Substitutions in a nanobody against a Clostridium YcxB-like protein

The target is a YcxB-like C-terminal domain-containing protein from Clostridium.

Target sequence: MGYFLCSKHISKKNIEMIKEFSKENSFKIKTIFNEDGAVINNLTTSSKVEIKYESFVRFEETSNMYLLITRSGQQSFIFKKCLNDEEINSFKDFIKEKCKNIKWDSR

Starting nanobody, numbered sequentially along the chain: QVQLQESGGGLVQAGGSLRLSCAASGHSISRYNVGWFRQAPGKEREFVGAIAGDGGEWSYADSVKDRFTISRDNAKNTVYLEMNNLKPEDTAVYYCAARSRNKPLSVYPSDYDYWGQGTQVTVSS

Computed backbone of the complex, before any changes:
């Protein structure tokens, strides 16, 4: 049997999310949205990618998650079930402020 | 089909610095994510670092973080690897490699489609 866990820390300056899935295909990914950029740290593979906010060009929503996507196709997944409604609004506001190259629906 | 040529390798004493260049021809380097890899005698080719085509994403191996810096100069069609505080363990042939900028950065050599011939870096103690 596997499990899925998420944890988060959300402040005005930082958003930190850890996603963990365990069993035969376990992974643990820590995503940090700092003042200056994002860090995606795959703790399972010990790989880390640093990203300027200007590199994010798309924000997509599915039924279960939000996706931030860079020009190279690097994806950051945010599971909706890890956030309450107020945290979702804070996350969206933070990303809108930082990611100036994402086109947002202005209607 | 981009062609890549490394230069700037050589012999340097421990604690010293070198800057490697990866010059591209045939296509603009801005169309590619560029990775640096190295291979010491008797070892597998290992990831050093990578930078995205727009310069806005980068990654470094833990063993070189804070000592090595990758930068790109698209006007010169060149990507650089600045190596500081060199150690004997950094001795290797250094390769630059490219893949489409529309794919994520990768630590795996098999994900890169175009390779230079390599430049030797030797760090003496």
């Amino acid at each position: 049997m596997g499990y899925f866990l998420c944890s988060k820390h959300i402040s005005k300056k930082n958003i930190e999310m850890i996603k963990e899935f365990s069993k035969e295909n376990s992974f643990k990914i820590k995503t940090i949205f700092n003042e200056d950029g994002a860090v995606i740290n795959n703790l399972t593979t010990s790989s880390k990618v640093e990203i300027k906010y200007e590199s994010f060009v798309r924000f997509e929503e599915t039924s279960n998650m939000y996706l931030l996507i860079t020009r190279s196709g690097q994806q950051s997944f945010i599971f909706k079930k890890c956030l309450n409604d107020e945290e979702i609004n804070s996350f969206k506001d933070f990303i809108k402020e930082k990611c100036k190259n994402i086109k947002w629906d202005s209607r | 089909q981009v062609q890549l040529q490394e230069s700037g390798g050589g012999l340097v004493q421990a604690g010293g610095s070198l800057r490697l260049s990866c010059a591209a021809s045939g296509h603009s380097i801005s169309r590619y994510n560029v990775g640096w890899f190295r291979q010491a005698p008797g070892k597998e080719r290992e990831f050093v670092g990578a930078i995205a085509g727009d310069g806005g994403e980068w990654s470094y191996a833990d063993s070189v973080k804070d000592r090595f810096t990758i930068s790109r100069d698209n006007a010169k069609n060149t990507v650089y690897l600045e190596m500081n505080n060199l150690k004997p363990e950094d001795t290797a042939v250094y390769y630059c490699a490219a893949r489409s900028r529309n794919k994520p950065l990768s630590v795996y050599p098999s994900d890169y489609d175009y390779w230079g011939q390599g430049t030797q870096v030797t760090v003496s103690s």

All structures and binding outcomes here are computed predictions, and none has been measured in an experiment.

Round 1 makes two substitutions in the nanobody's CDR2, G to R at position 56 and E to R at position 57. The variant is a far poorer predicted binder than the starting design. Originally, G56 hydrogen bonds through its backbone to target K52 and S55, while E57 rests against target I51 and T70 and hydrogen bonds to T70 and S72. The variant cannot be placed reliably on the target. Two long positive side chains may be unwelcome near target K52 and R71, and the starting design remains the current lead.

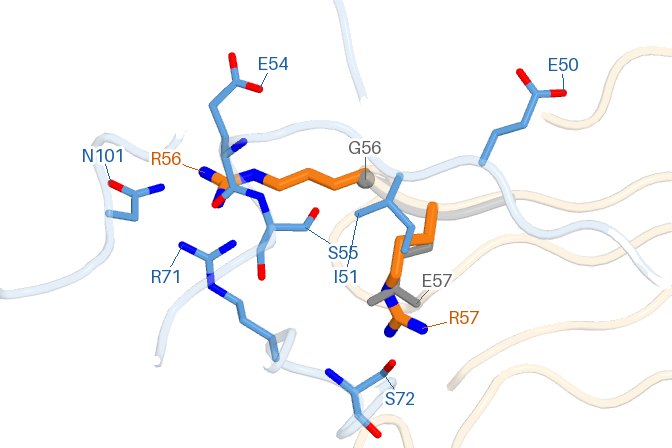
G to R at position 56 and E to R at position 57, laid onto the earlier pose near target I51, S55 and S72, with old side chains gray, new ones orange and target residues blue. Dashes in these pictures mark polar contacts in a single prediction; the text counts only contacts that most of the models share.

Round 2 tries D to G at position 54 and G to K at position 56, both in CDR2. The pair is predicted to impair binding severely, and no dependable pose emerges. Glycine cannot make the salt bridge that D54 forms with target R71, and lysine brings positive charge toward target K52. Either could be responsible.

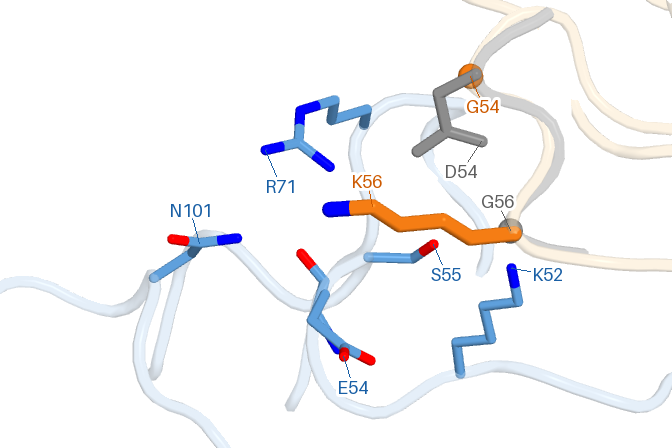
D to G at position 54 and G to K at position 56, laid onto the earlier pose near target K52, E54 and R71.

Round 3 combines W to Y at position 58 in CDR2 with N to Q at position 102 in CDR3. It scores far below the current lead. W58 pairs its backbone with target E50 and lays its rings against target E50 and K52, whereas N102 only grazes target R71 and S72. The new pose is too uncertain to interpret, so even conservative substitutions can disrupt the modelled complex.

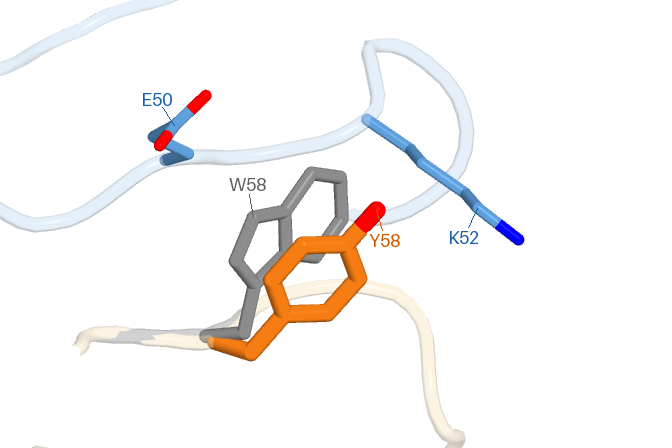
W to Y at position 58, laid onto the earlier pose beside target E50 and K52.

Round 4 changes G to L at position 56. This variant is a better predicted binder and becomes the current lead. Leucine keeps the backbone pairing with target K52, trades the backbone hydrogen bond to target S55 for packing, and covers target K52, E54 and S55. Nanobody E57 gains a hydrogen bond to target S55, and framework D62 pairs its backbone with target S46. Even charged residues have nonpolar stems, and leucine probably buries surface that glycine leaves open.

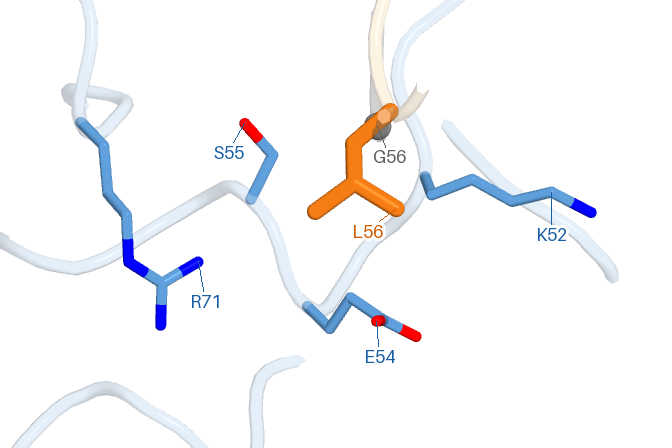
G to L at position 56, with target K52, E54, S55 and R71.

Round 5 introduces K to R at position 103 and V to M at position 107, both in CDR3. Together they are predicted to improve binding, giving a new current lead. K103 by now only brushes target S72, but R103 makes a backbone hydrogen bond with it. V107 lightly touches target T45 and S47, while the longer methionine settles against S47. These gains apparently outweigh the loss of nanobody D62's contacts with target S46 and nanobody K65's packing against target K48, though neither substitution can be credited alone.

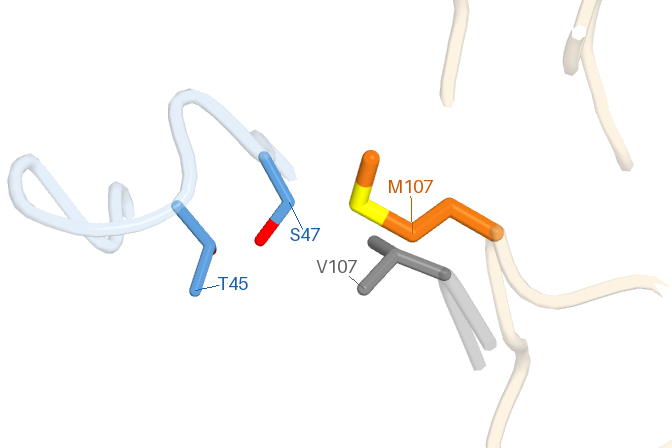
V to M at position 107, with target T45 and S47.

Round 6 tests E to H at position 57 with L to F at position 105 in CDR3. The design is predicted to bind much worse and has no trustworthy pose. E57 hydrogen bonds to target S55, T70 and S72, a cluster of hydroxyls that suits a carboxylate and that a histidine ring may be unable to satisfy. L105 has only glancing contact with target V49.

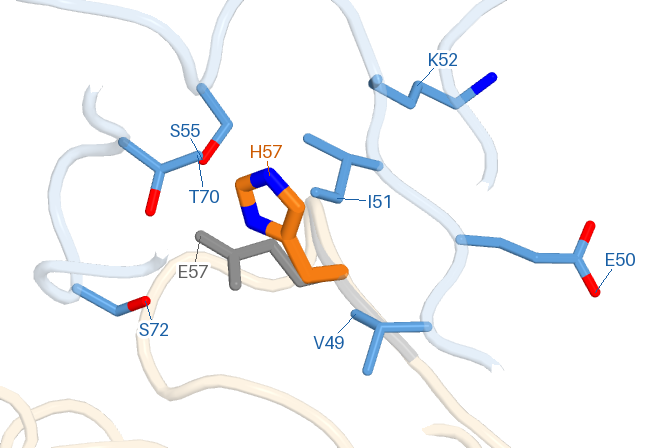
E to H at position 57, laid onto the earlier pose near target I51, S55, T70 and S72.

Round 7 pairs L to F at position 105 with M to V at position 107. It scores above the current lead and replaces it. Phenylalanine packs against target V49, which leucine scarcely reaches, and the restored valine rests on target T45 in place of methionine's contact with S47. Framework Y60 and D62 gain backbone hydrogen bonds to target K48 and S46, extending the pairing along that target strand. Meanwhile, nanobody D54 loses its salt bridge with target R71, and nanobody R103 its bond to target S72. Since F105 is accommodated here, histidine is the likelier problem in round 6.

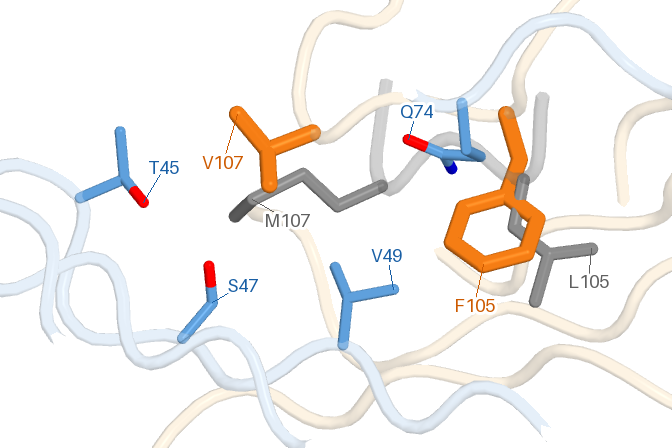
L to F at position 105 and M to V at position 107, with target T45, S47, V49 and Q74.

Round 8 changes F to T at position 105, which is predicted to impair binding greatly. Threonine leaves target V49 and just skims target Q74. Nanobody E57 and S59 also lose hydrogen bonds to target S55 and K48, respectively. This suggests that a large ring over V49 both buries hydrophobic surface and steadies CDR2.

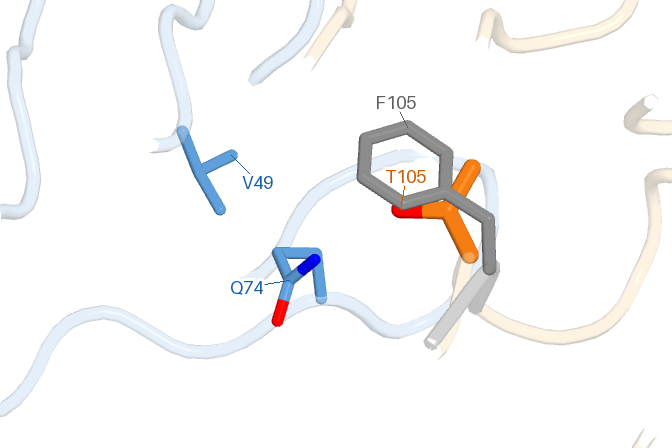
F to T at position 105, with target V49 and Q74.

Round 9 substitutes S to D at position 59 in CDR2. The result is a much poorer predicted binder, with no credible placement on the target. S59 hydrogen bonds to the backbone of target K48 and sits against target V49. A charged group is probably costly in this close, partly nonpolar space.

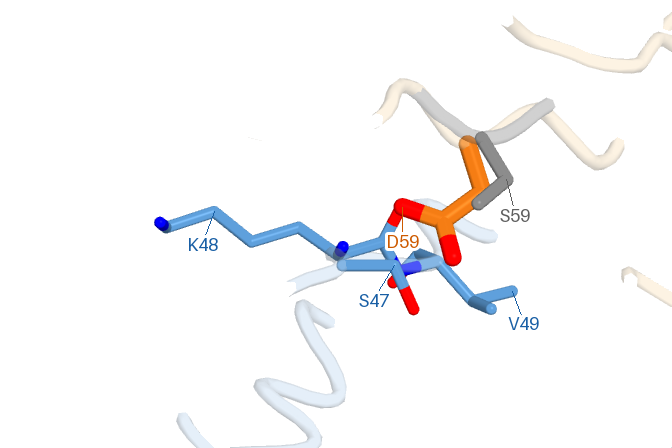
S to D at position 59, laid onto the earlier pose near target S47, K48 and V49.

Round 10 makes E to L at position 57 and S to G at position 59. This design scores far below the current lead, and its pose is unresolved. Leucine cannot hydrogen bond to the target hydroxyls around E57, and glycine has no side chain to offer target K48 or V49. Both losses plausibly matter.

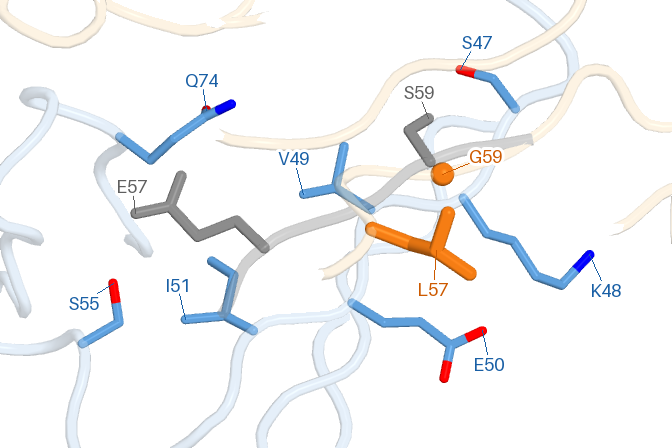
E to L at position 57 and S to G at position 59, laid onto the earlier pose near target K48, V49, I51 and S55.

Round 11 applies W to Y at position 58 on its own. It is predicted to bind worse. Tyrosine preserves the backbone pairing with target E50 but loses tryptophan's packing against target E50 and K52. A single ring seems too small to span those long side chains.

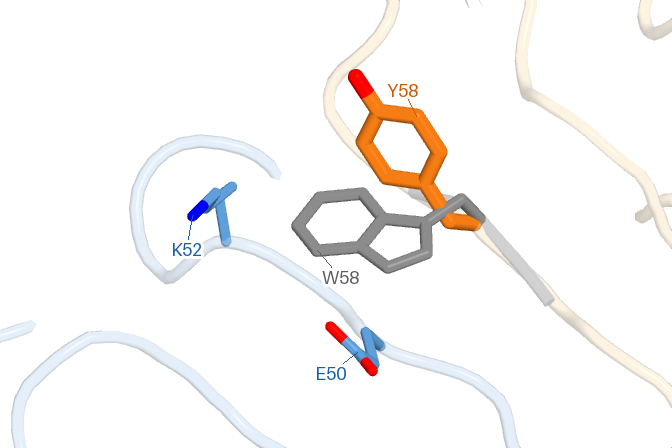
W to Y at position 58, with target E50 and K52.

Round 12 joins N to G at position 33 in CDR1 with L to Y at position 56. The variant is a far poorer predicted binder. N33's faint contact with target S72 disappears, and tyrosine keeps leucine's contacts with target K52 and E54 but not S55. Nanobody V107 leaves target T45, although nanobody D54 regains its salt bridge with target R71. These modest shifts do not fully explain so large a drop.

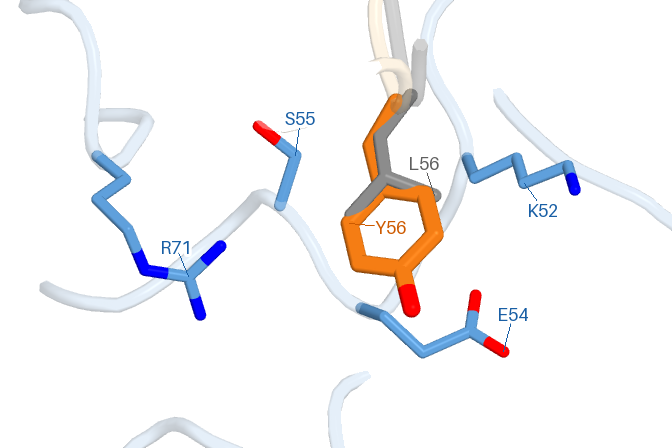
L to Y at position 56, with target K52, E54, S55 and R71.

Round 13 tries S to R at position 59 and P to K at position 104 in CDR3. Binding is predicted to be much worse, and the complex cannot be modelled with confidence. P104 nestles among target F21, S72, G73 and Q74, where a flexible, charged lysine may fit badly. Arginine may also crowd the space that S59 occupies beside target V49.

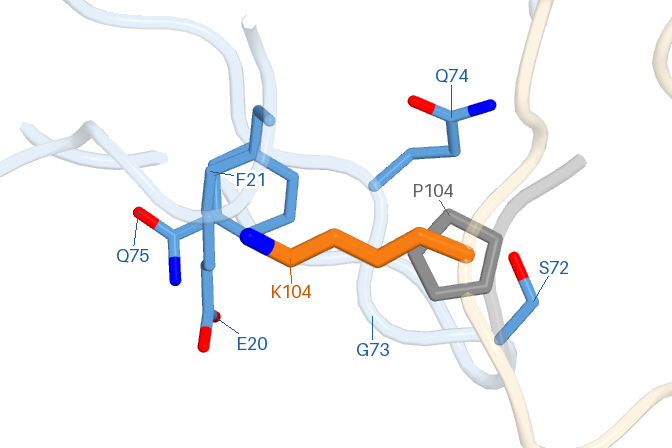
P to K at position 104, laid onto the earlier pose near target F21, S72, G73 and Q74.

Round 14 brings L to N at position 56 and V to L at position 107. The pair scores well below the current lead, a large setback. Asparagine retains the contacts with target K52 and E54 but no longer packs against target S55. L107 gives up valine's contact with target T45 and hardly reaches target S47. Thinner packing at either site could account for the result.

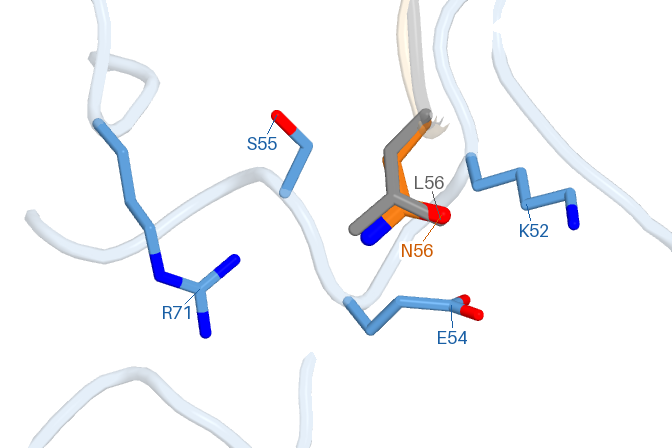
L to N at position 56, with target K52, E54, S55 and R71.

Round 15 changes L to K at position 56 and is predicted to impair binding sharply. Lysine keeps the contacts with target K52 and E54 and adds a salt bridge to E54. However, it loses the packing against target S55, and nanobody E57 loses its hydrogen bond there. Tyrosine, asparagine and lysine all miss S55, which suggests that leucine's shape matters more than an added charge pair.

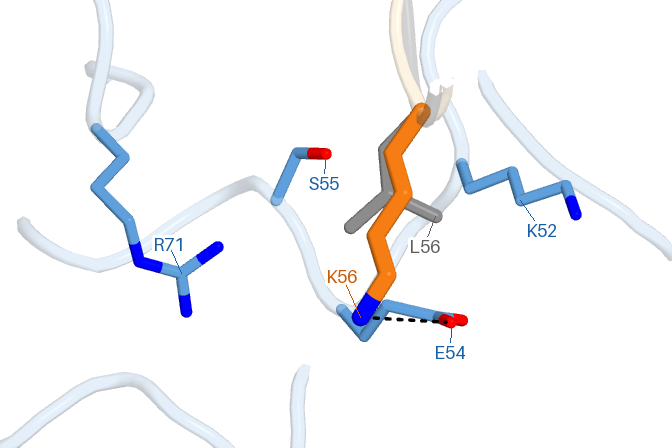
L to K at position 56, with target K52, E54, S55 and R71.

Round 16 makes S to D at position 110 and D to E at position 111, both in CDR3. The variant is a poorer predicted binder. In the current lead, S110 hydrogen bonds to target K23 and D111 forms a salt bridge with it. Neither replacement holds a stable target contact, and the return of the bridge between nanobody D54 and target R71 does not compensate. Placement appears to count for more than extra negative charge.

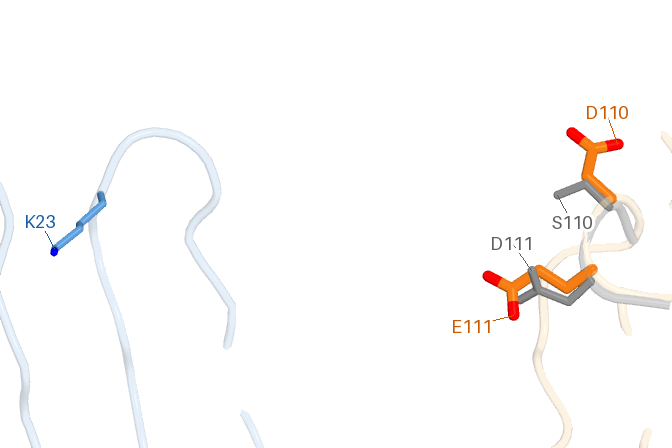
S to D at position 110 and D to E at position 111, with target K23.

Round 17 tests F to Y at position 105 and D to Y at position 111. It scores about level with the current lead, which is kept. Y105 still covers target V49, reaches target S72 and Q74, and makes a backbone hydrogen bond with Q74. Y111 exchanges the salt bridge with target K23 for a hydrogen bond to the backbone of target F21. Nanobody E57 gains packing against target S55, while nanobody P104 loses it against target Q74. The gains and losses may simply cancel.

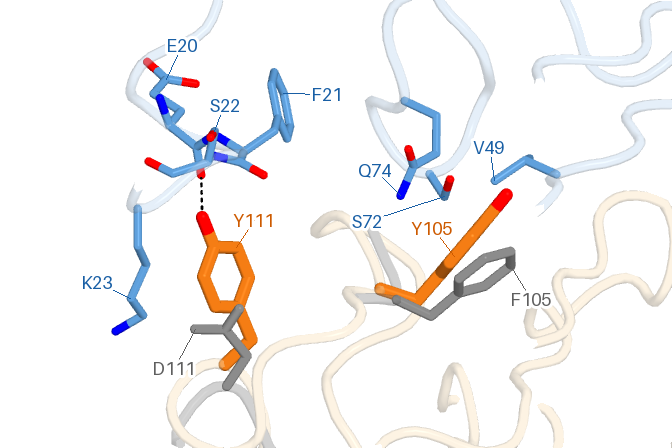
F to Y at position 105 and D to Y at position 111, with target F21, K23, V49, S72 and Q74.

The best design is the one from round 7, a far better predicted binder than the starting nanobody, with a confidently modelled interface. It carries G to L at position 56, K to R at position 103 and L to F at position 105.

Its sequence is: QVQLQESGGGLVQAGGSLRLSCAASGHSISRYNVGWFRQAPGKEREFVGAIAGDGLEWSYADSVKDRFTISRDNAKNTVYLEMNNLKPEDTAVYYCAARSRNRPFSVYPSDYDYWGQGTQVTVSS

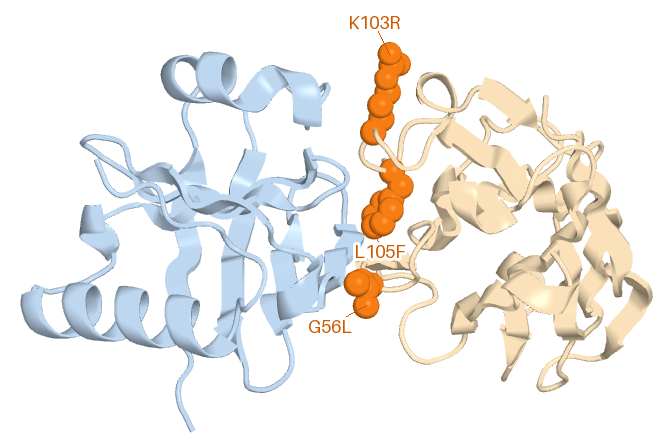
The whole final complex, with the target pale blue, the nanobody pale orange and the side chains that differ from the start as orange spheres.

The predictions favor a binder that pairs its backbone with the target strand from S46 to K52, here through nanobody L56, W58, Y60 and D62. Along this stretch they favor leucine at position 56 to reach target S55, glutamate at 57 for the hydroxyls of target S55, T70 and S72, tryptophan at 58 across target E50 and K52, and a small, neutral serine at 59. Framework D62 and K65 add salt bridges to target K48 and E50.

In CDR3, the predictions favor an aromatic ring at position 105 over target V49, the best design supporting it with P104 against target F21 and V107 against target T45. Nanobody Y108, S110 and D111 gather around target K23, although the salt bridge there appears replaceable. The substitutions to avoid, by these predictions, are those that put charge at positions 56 or 59, remove the carboxylate at 57, or shrink the side chains at 58 or 105.